A tryptophan on one of the strands was the most distinctive residue of this site on the pyocin immunity protein from Photorhabdus. Around it lay more strands and a set of loops carrying hydrophobic and acidic side chains. The starting design, a 67-residue minibinder, laid its first helix across this surface. None of these binders was made or assayed, so all structures and outcomes are predictions.

Target sequence: MMTDIVAIINSLGQTADILVENQLISAGKFEHIFNSDEEFHCQPELGLMLVFDEFTKKLISVCITLTSYLPEIEVYKGNMPSPFQPVMDKAAVRAILGQPSEVNEATEVPVIGMVGGWDVYIDCLKDLYPAINIVFGYTIHQRVSDLTFTKSG

Starting binder: MAASRQYRVYRRQIRRFLQKQKKKKRPKGTIKFLENQEEDLKQQSEELAEELLEDVEEALEEALERR

In silico complex, binder last:
């Protein structure tokens, strides 16, 4: 099964059952990464995390890992959603998308160490990803470590 | 709202790392330590005490070096 990353991103707000019916993901690959009942997860490919709300069963987040923070954490190697590339820095992101809606400075995170902050873009690519927000996480060297797509408002 | 979504990204990375350590049958003390760190991150949006952070980093380095 070839992963259609753009179709998955544009399925934000649809239920896990619908994604399976549309053959975007395989049945039987769901897990709970946290101990709580707030969300459940599917990883169709290494470095690609789909997050579903436990109550509504709706896809609430699509997260792509481009840089490993911890040993043995997988990096996404599949097709990147347009217009993004697997190797990007903060300057490249801002050249593509302009000024972020929110800027978050570098901070210390337990276990992981220093991260380079993150940029939030609200509904920034209306033609490609209507009503979808994108968050770019950065390393301390300003490389994109992760990309998260969520449904806007 | 601004920080909590990105902290979930970091929490998932920590939990994935923890899962891999369990599969390697790392010492139960190391596993419990990592579980506690992820739970603390979930509950704290602002900061971690400086002294606790230093102890955490030393324990993690020791756990990783015991491979």

Each step put substitutions into the template, the best design up to that point, and was judged against it. Substitutions always refer to the binder.

## Step 1: positions 10, 15, 16, 24

Tyr10→His/Arg15→Lys/Arg16→Glu/Lys24→Ser sharply decreased predicted affinity, and no reliable complex emerged. Tyr10 had rested on target Val109, Ile112 and Val115, while Arg16 and Lys24 had paired with target Glu31 and Glu72. Less hydrophobic cover and a negative charge near glutamates were both plausible costs.

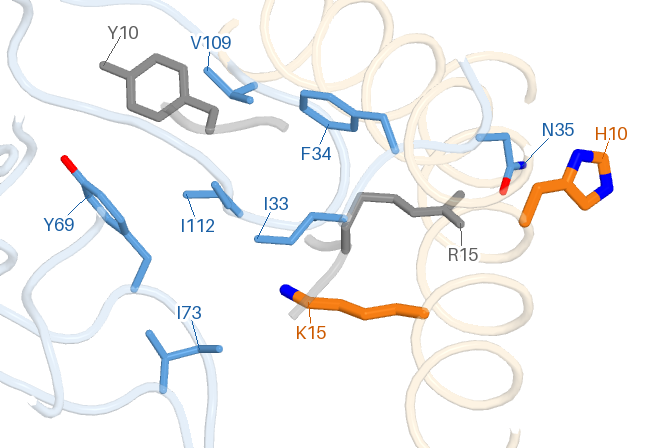
Tyr10→His/Arg15→Lys laid onto the template's pose near target Ile33, Val109 and Ile112, with old side chains gray, new ones orange and target residues blue. Here and below, any dashes link polar atoms that lie close in one sampled model; the text counts only contacts that most of the models share.

## Step 2: positions 9, 11, 12, 16

Val9→Asn/Arg11→Ala/Arg12→Leu/Arg16→His gave a poorer predicted binder with an uncertain docking position. Arg11 and Arg12 had leaned on target Phe34, and Arg12 and Arg16 had formed salt bridges to target Glu39 and Glu31. Removing so much positive charge may have suited this acidic surface badly.

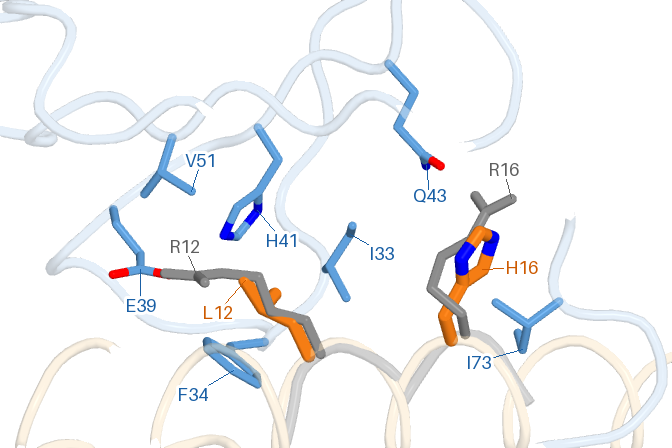
Arg12→Leu/Arg16→His near target Ile33, Phe34 and Glu39.

## Step 3: positions 2, 67

Ala2→Trp/Arg67→His left computed binding about level. Trp2 reached target Val120, Ile122, Asn133 and Val135, but binder Arg5 left target Thr150, and position 67 stayed clear of the interface. Extra packing at the edge brought no net benefit.

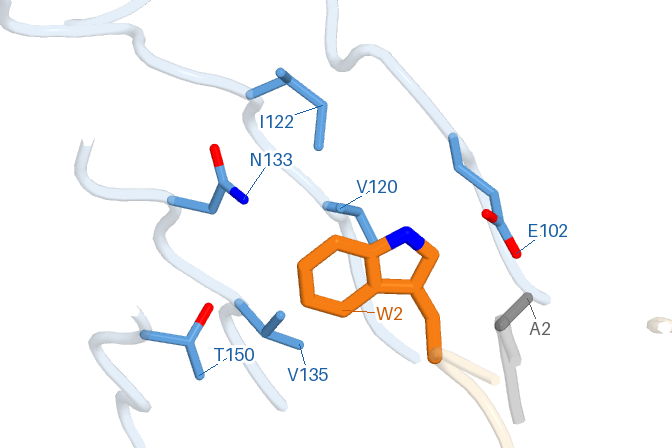
Ala2→Trp beside target Val120, Ile122 and Val135.

## Step 4: positions 11, 13, 20

The predicted effect of Arg11→Leu/Gln13→Val/Lys20→Ile was neutral. Leu11 kept the contact with target Phe34, and Val13 added target Tyr69 and Ile112 to Ile73. Ile20 gave up the salt bridge to target Glu74, so gains and losses may have cancelled.

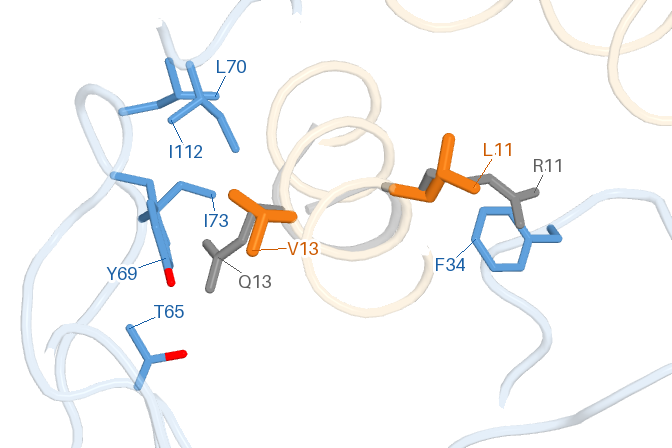
Gln13→Val/Arg11→Leu with target Phe34, Tyr69, Ile73 and Ile112.

## Step 5: positions 6, 15, 24

With Gln6→His/Arg15→Gln/Lys24→Glu, predicted affinity hardly moved. His6 stayed on target Trp118 and reached Val135, but lost the hydrogen bond to Asp146. Gln15 no longer bonded to the backbone of target Ile33, and Glu24 faced the like charge of target Glu72. These polar interactions appeared dispensable in this combination.

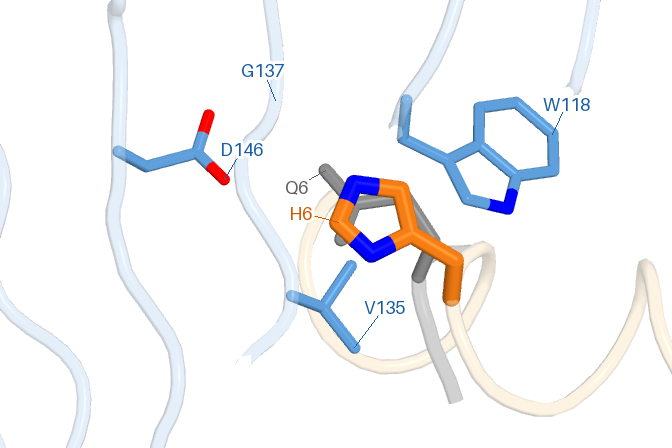
Gln6→His among target Trp118, Val135 and Asp146.

## Step 6: positions 10, 13

Computed binding went down steeply with Tyr10→Val/Gln13→Phe, and the complex could not be modelled with confidence. Valine was probably too short to cover target Val109, Ile112 and Val115 as tyrosine had. Phenylalanine may also have crowded the space by target Ile73.

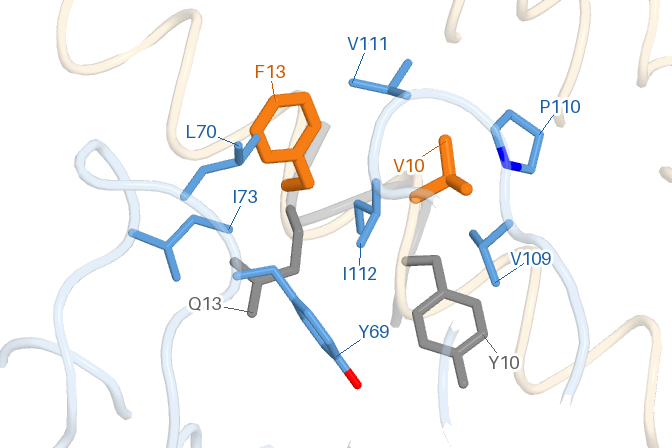
Tyr10→Val/Gln13→Phe near target Ile73, Val109 and Ile112.

## Step 7: positions 17, 37

Phe17→Tyr/Gln37→Met increased predicted affinity and became the template. The ring at 17 shifted from target Leu70 and Pro71 to Pro71 and Ile73, while Met37 offered target Val111 a less polar partner. Binder Ile14 also reached target Leu70, and binder Gln19 bonded to the backbone of target His32. Either substitution could have driven the gain.

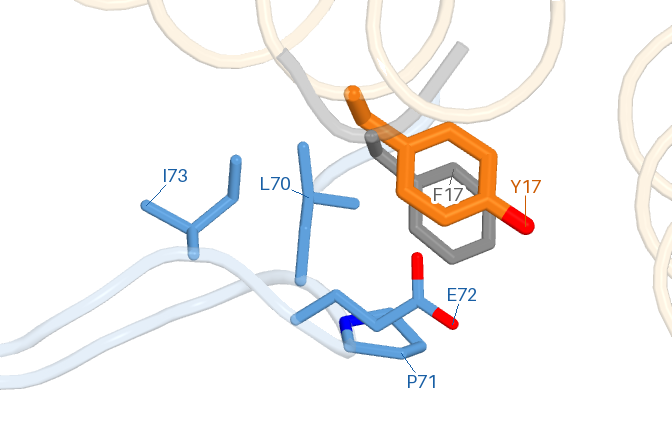
Phe17→Tyr against target Leu70, Pro71 and Ile73.

## Step 8: positions 13, 16, 18, 33

Gln13→Leu/Arg16→Leu/Leu18→Asn/Phe33→Trp made a much poorer predicted binder, with no dependable pose. Leucine could not replace the bonds from Arg16 to target Glu31, Glu74 and Gln43. Asparagine also put a polar group where Leu18 had met target Phe34, another likely penalty.

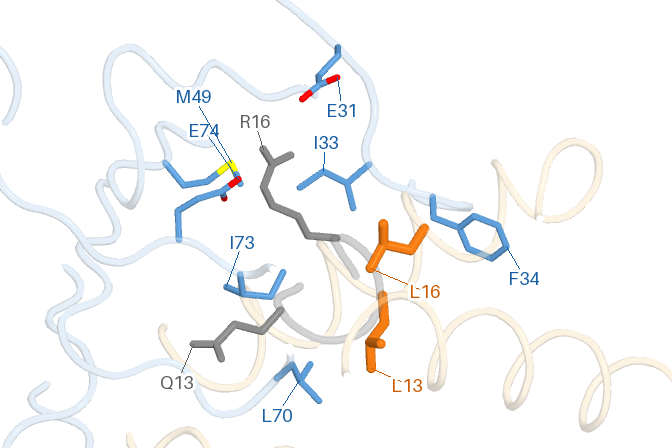
Arg16→Leu/Gln13→Leu laid onto the template's pose near target Glu31, Ile73 and Glu74.

## Step 9: positions 14, 55

The predicted effect of Ile14→Tyr/Asp55→Glu was strongly negative, and the binder's placement became uncertain. Ile14 had fitted among target Leu70, Val111 and Ile112, where tyrosine was perhaps too large. Lengthening Asp55, which touched target Phe34, could also have contributed.

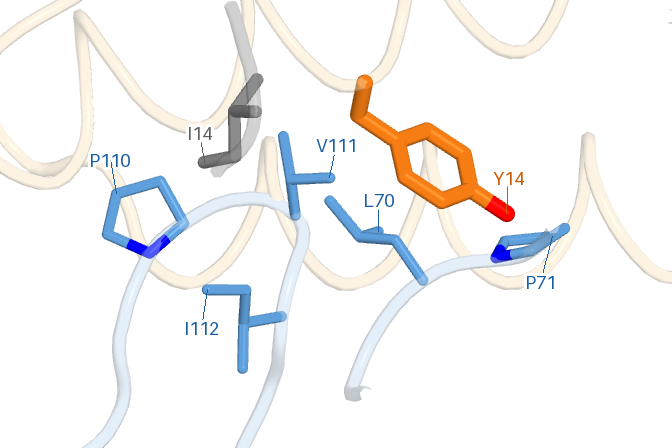
Ile14→Tyr laid onto the template's pose by target Leu70, Val111 and Ile112.

## Step 10: positions 5, 12, 20, 33

Predicted affinity decreased with Arg5→Met/Arg12→Met/Lys20→Ser/Phe33→Met. Met5 settled on target Thr150, and Met12 on target Phe34, Val51 and Cys63. However, positions 12 and 20 lost their salt bridges to target Glu39 and Glu74, and position 33 left target Pro71. The new packing apparently failed to compensate.

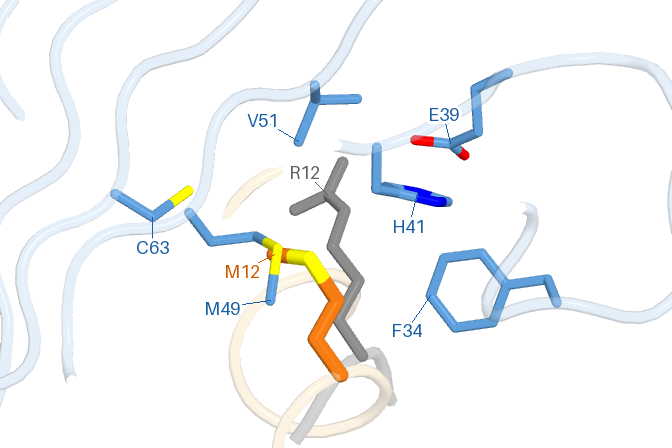
Arg12→Met with target Phe34, Glu39, Val51 and Cys63.

## Step 11: positions 17, 41

Tyr17→Val/Leu41→Gln sent computed binding down. Val17 touched target Leu70, Glu72 and Ile73 but missed Pro71, a favorable partner for an aromatic ring. Gln41 lost the leucine's contact with target Val111. Both changes plausibly weakened hydrophobic packing.

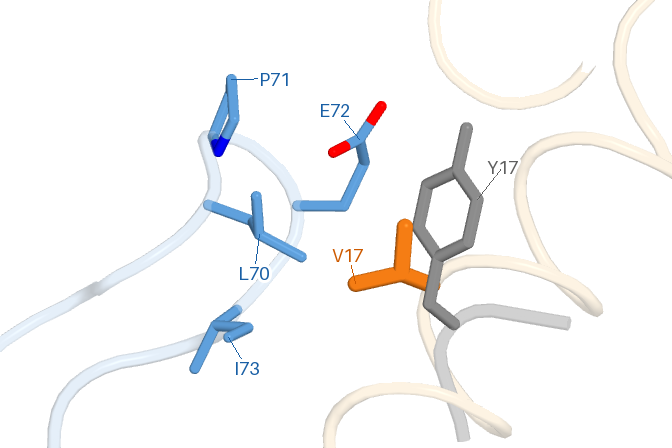
Tyr17→Val beside target Leu70, Pro71, Glu72 and Ile73.

## Step 12: positions 5, 15, 29, 46

Arg5→Val/Arg15→Lys/Gly29→Glu/Glu46→Ser produced a better predicted binder, which was carried forward. Arg5 had only grazed target Thr150, whereas the compact valine sat on Val135, Thr148 and Thr150, and binder Tyr10 gained target Tyr69. Lys15 stayed on target Phe34, and Ser46 drew back from target Pro110. Val5 was the most visible explanation, though Glu29, away from the target, may have stabilized its helix relative to glycine.

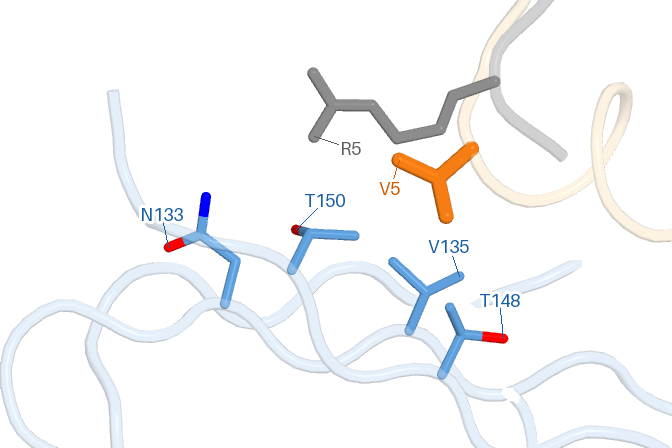
Arg5→Val on target Val135, Thr148 and Thr150.

## Step 13: positions 16, 18

Computed binding went up with Arg16→His/Leu18→Phe, and both entered the template. Phe18 spanned target Phe34 and Val111, where leucine had reached only Phe34. His16 gave up the salt bridge to target Glu74, kept the hydrogen bond to Gln43 and touched Met49. A ring bridging hydrophobic loops was an attractive explanation, but it was not tested alone.

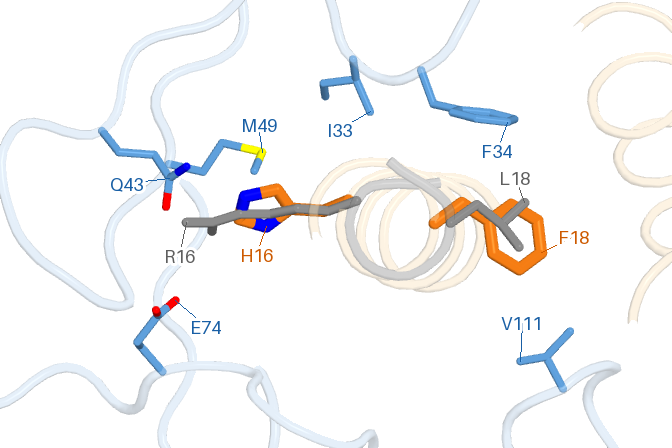
Arg16→His/Leu18→Phe with target Phe34, Gln43, Met49 and Val111.

## Step 14: positions 16, 52

His16→Arg/Leu52→Val had a negative predicted effect, even though Arg16 recovered the salt bridge to target Glu74. Val52 lost the leucine's light touch on target Pro110 and Val111, and binder Gln19 and Lys23 lost their bonds to target His32 and Glu31. Valine, a weaker helix former, may have unsettled the third helix.

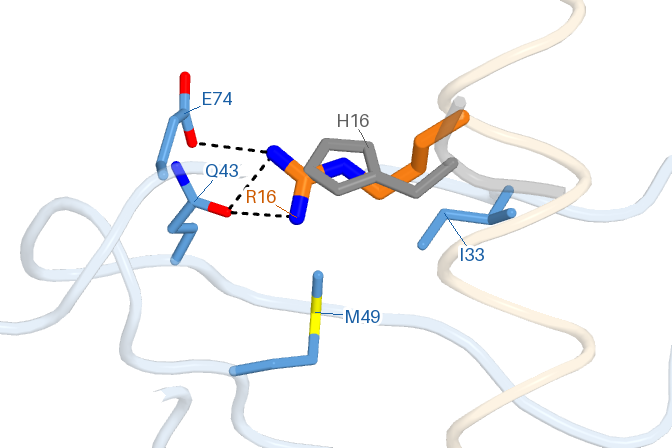
His16→Arg near target Ile33, Gln43, Met49 and Glu74.

## Step 15: positions 3, 7, 37

Predicted affinity increased with Ala3→Leu/Tyr7→Glu/Met37→His, giving a new template. Glu7 lay against target Trp118, which Tyr7 had by then left, and His37 sat more firmly on target Val111 than methionine had. Leu3 made no lasting contact. Binder Leu52 gained target Pro110 while His16 loosened its hold, and no single cause stood out.

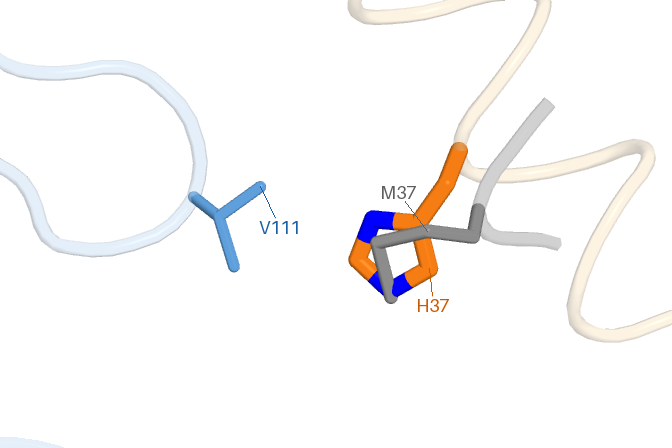
Met37→His next to target Val111.

## Step 16: positions 16, 21

His16→Arg/Gln21→Glu made no real difference to computed binding. Arg16 engaged target Ile33, Gln43, Met49 and Glu74, far more than histidine did, while Glu21 lost a faint contact with target Glu72. Arginine thus seemed tolerated, which hinted that Val52 had been the liability in step 14.

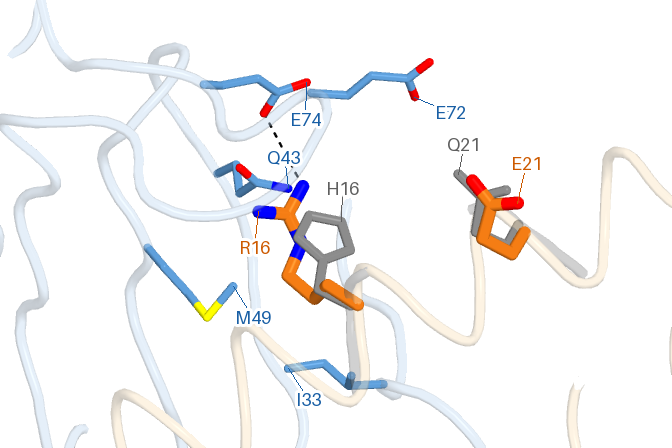
His16→Arg/Gln21→Glu with target Gln43, Glu72 and Glu74.

## Step 17: positions 5, 6, 13, 24

Val5→His/Gln6→Leu/Gln13→Phe/Lys24→His was a far poorer predicted binder. Phe13 reached target Leu70, Ile73 and Ile112 but gave up the hydrogen bond to Thr65. His5 largely left the target's strands, Leu6 could not bond to target Asp146, and His24 lost the salt bridge to target Glu72. The losses probably added up.

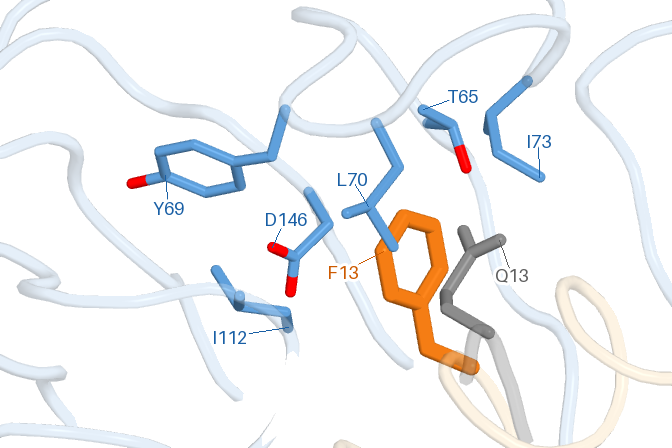
Gln13→Phe among target Thr65, Leu70, Ile73 and Ile112.

## Step 18: positions 13, 16, 49, 52

Gln13→His/His16→Asp/Ala49→Met/Leu52→Glu greatly decreased predicted affinity. His13 still bonded to target Thr65 and added a bond to Tyr69, but Asp16, Met49 and Glu52 held no stable target contacts. Binder Leu48 came off target Pro110, and binder Phe18 off target Phe34. Placing acids near target glutamates and against Pro110 was a likely cause.

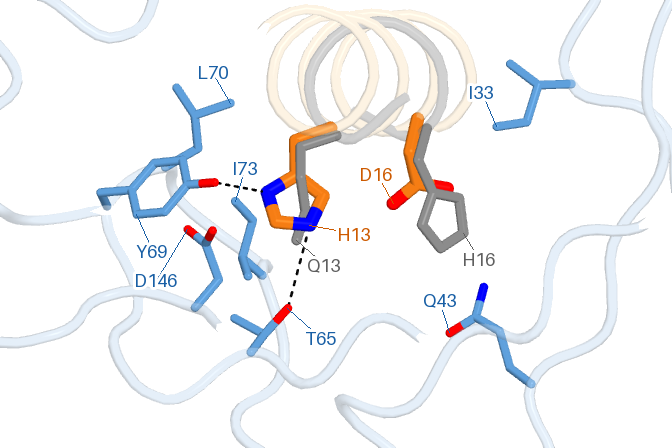
Gln13→His/His16→Asp near target Gln43, Thr65 and Tyr69.

## Step 19: positions 10, 56

For Tyr10→Arg/Val56→Phe, the predicted effect was large and negative. Arg10 bonded to the backbone of target Gly116, Gly117 and Tyr138, but of the tyrosine's packing partners (target Tyr69, Val109, Ile112, Val115 and Trp118) it kept only Val115. Position 56 merely brushed target Phe34 before and after, so the lost ring was the likelier cause.

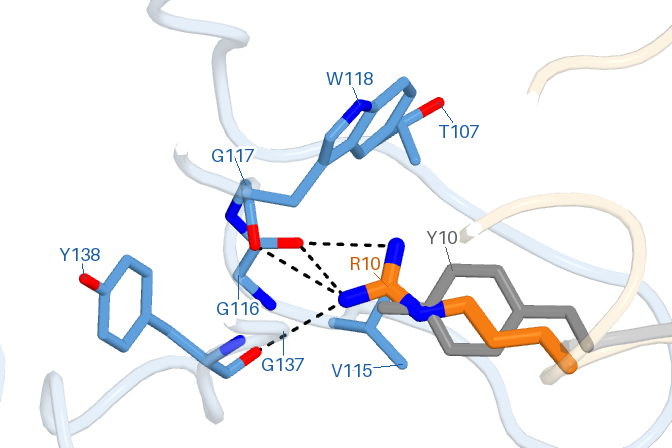
Tyr10→Arg with target Val115, Gly116, Gly117, Trp118 and Tyr138.

## What the predictions favored

The best design came from step 15 and combined the substitutions of steps 7, 12, 13 and 15. It was a far better predicted binder than the start, with a confidently modelled interface.

Final binder: MALSVQERVYRRQIKHYFQKQKKKKRPKETIKFLENHEEDLKQQSSELAEELLEDVEEALEEALERR

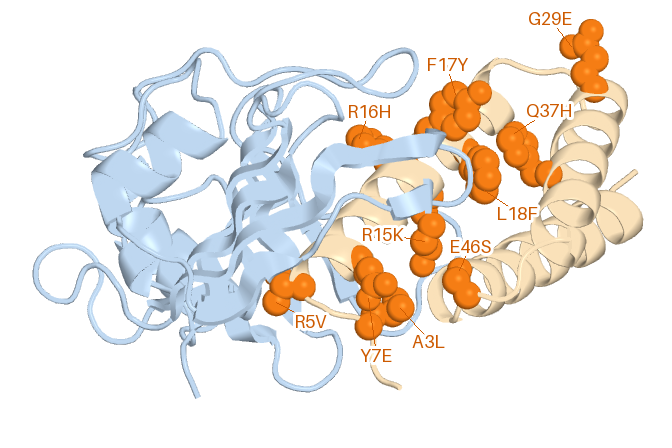
The final complex, with the target pale blue, the binder pale orange and side chains that differ from the start as orange spheres.

The predictions favored a hydrophobic face on the binder's first helix. Tyr10 covered the patch around target Ile112 and Trp118, and every variant replacing it fared far worse, though always alongside other substitutions. Ile14 suited target Val111 and Ile112, an aromatic at 17 suited target Pro71, and Phe18 linked target Phe34 to Val111. A small branched residue at 5 fitted the strands, while binder Leu41, Leu48 and Leu52 surrounded target Pro110.

Polar residues completed the interface: binder Gln6 to target Asp146, Gln13 to target Thr65, Arg12 to target Glu39, and Lys20 to target Glu74. Several could be exchanged without a net predicted cost, and position 16 accepted histidine or arginine. The combinations to avoid were those that removed the ring at 10 or 17, put bulky rings at 13 or 14, placed an acid at 16, took the charge from 12, or replaced the leucine at 52.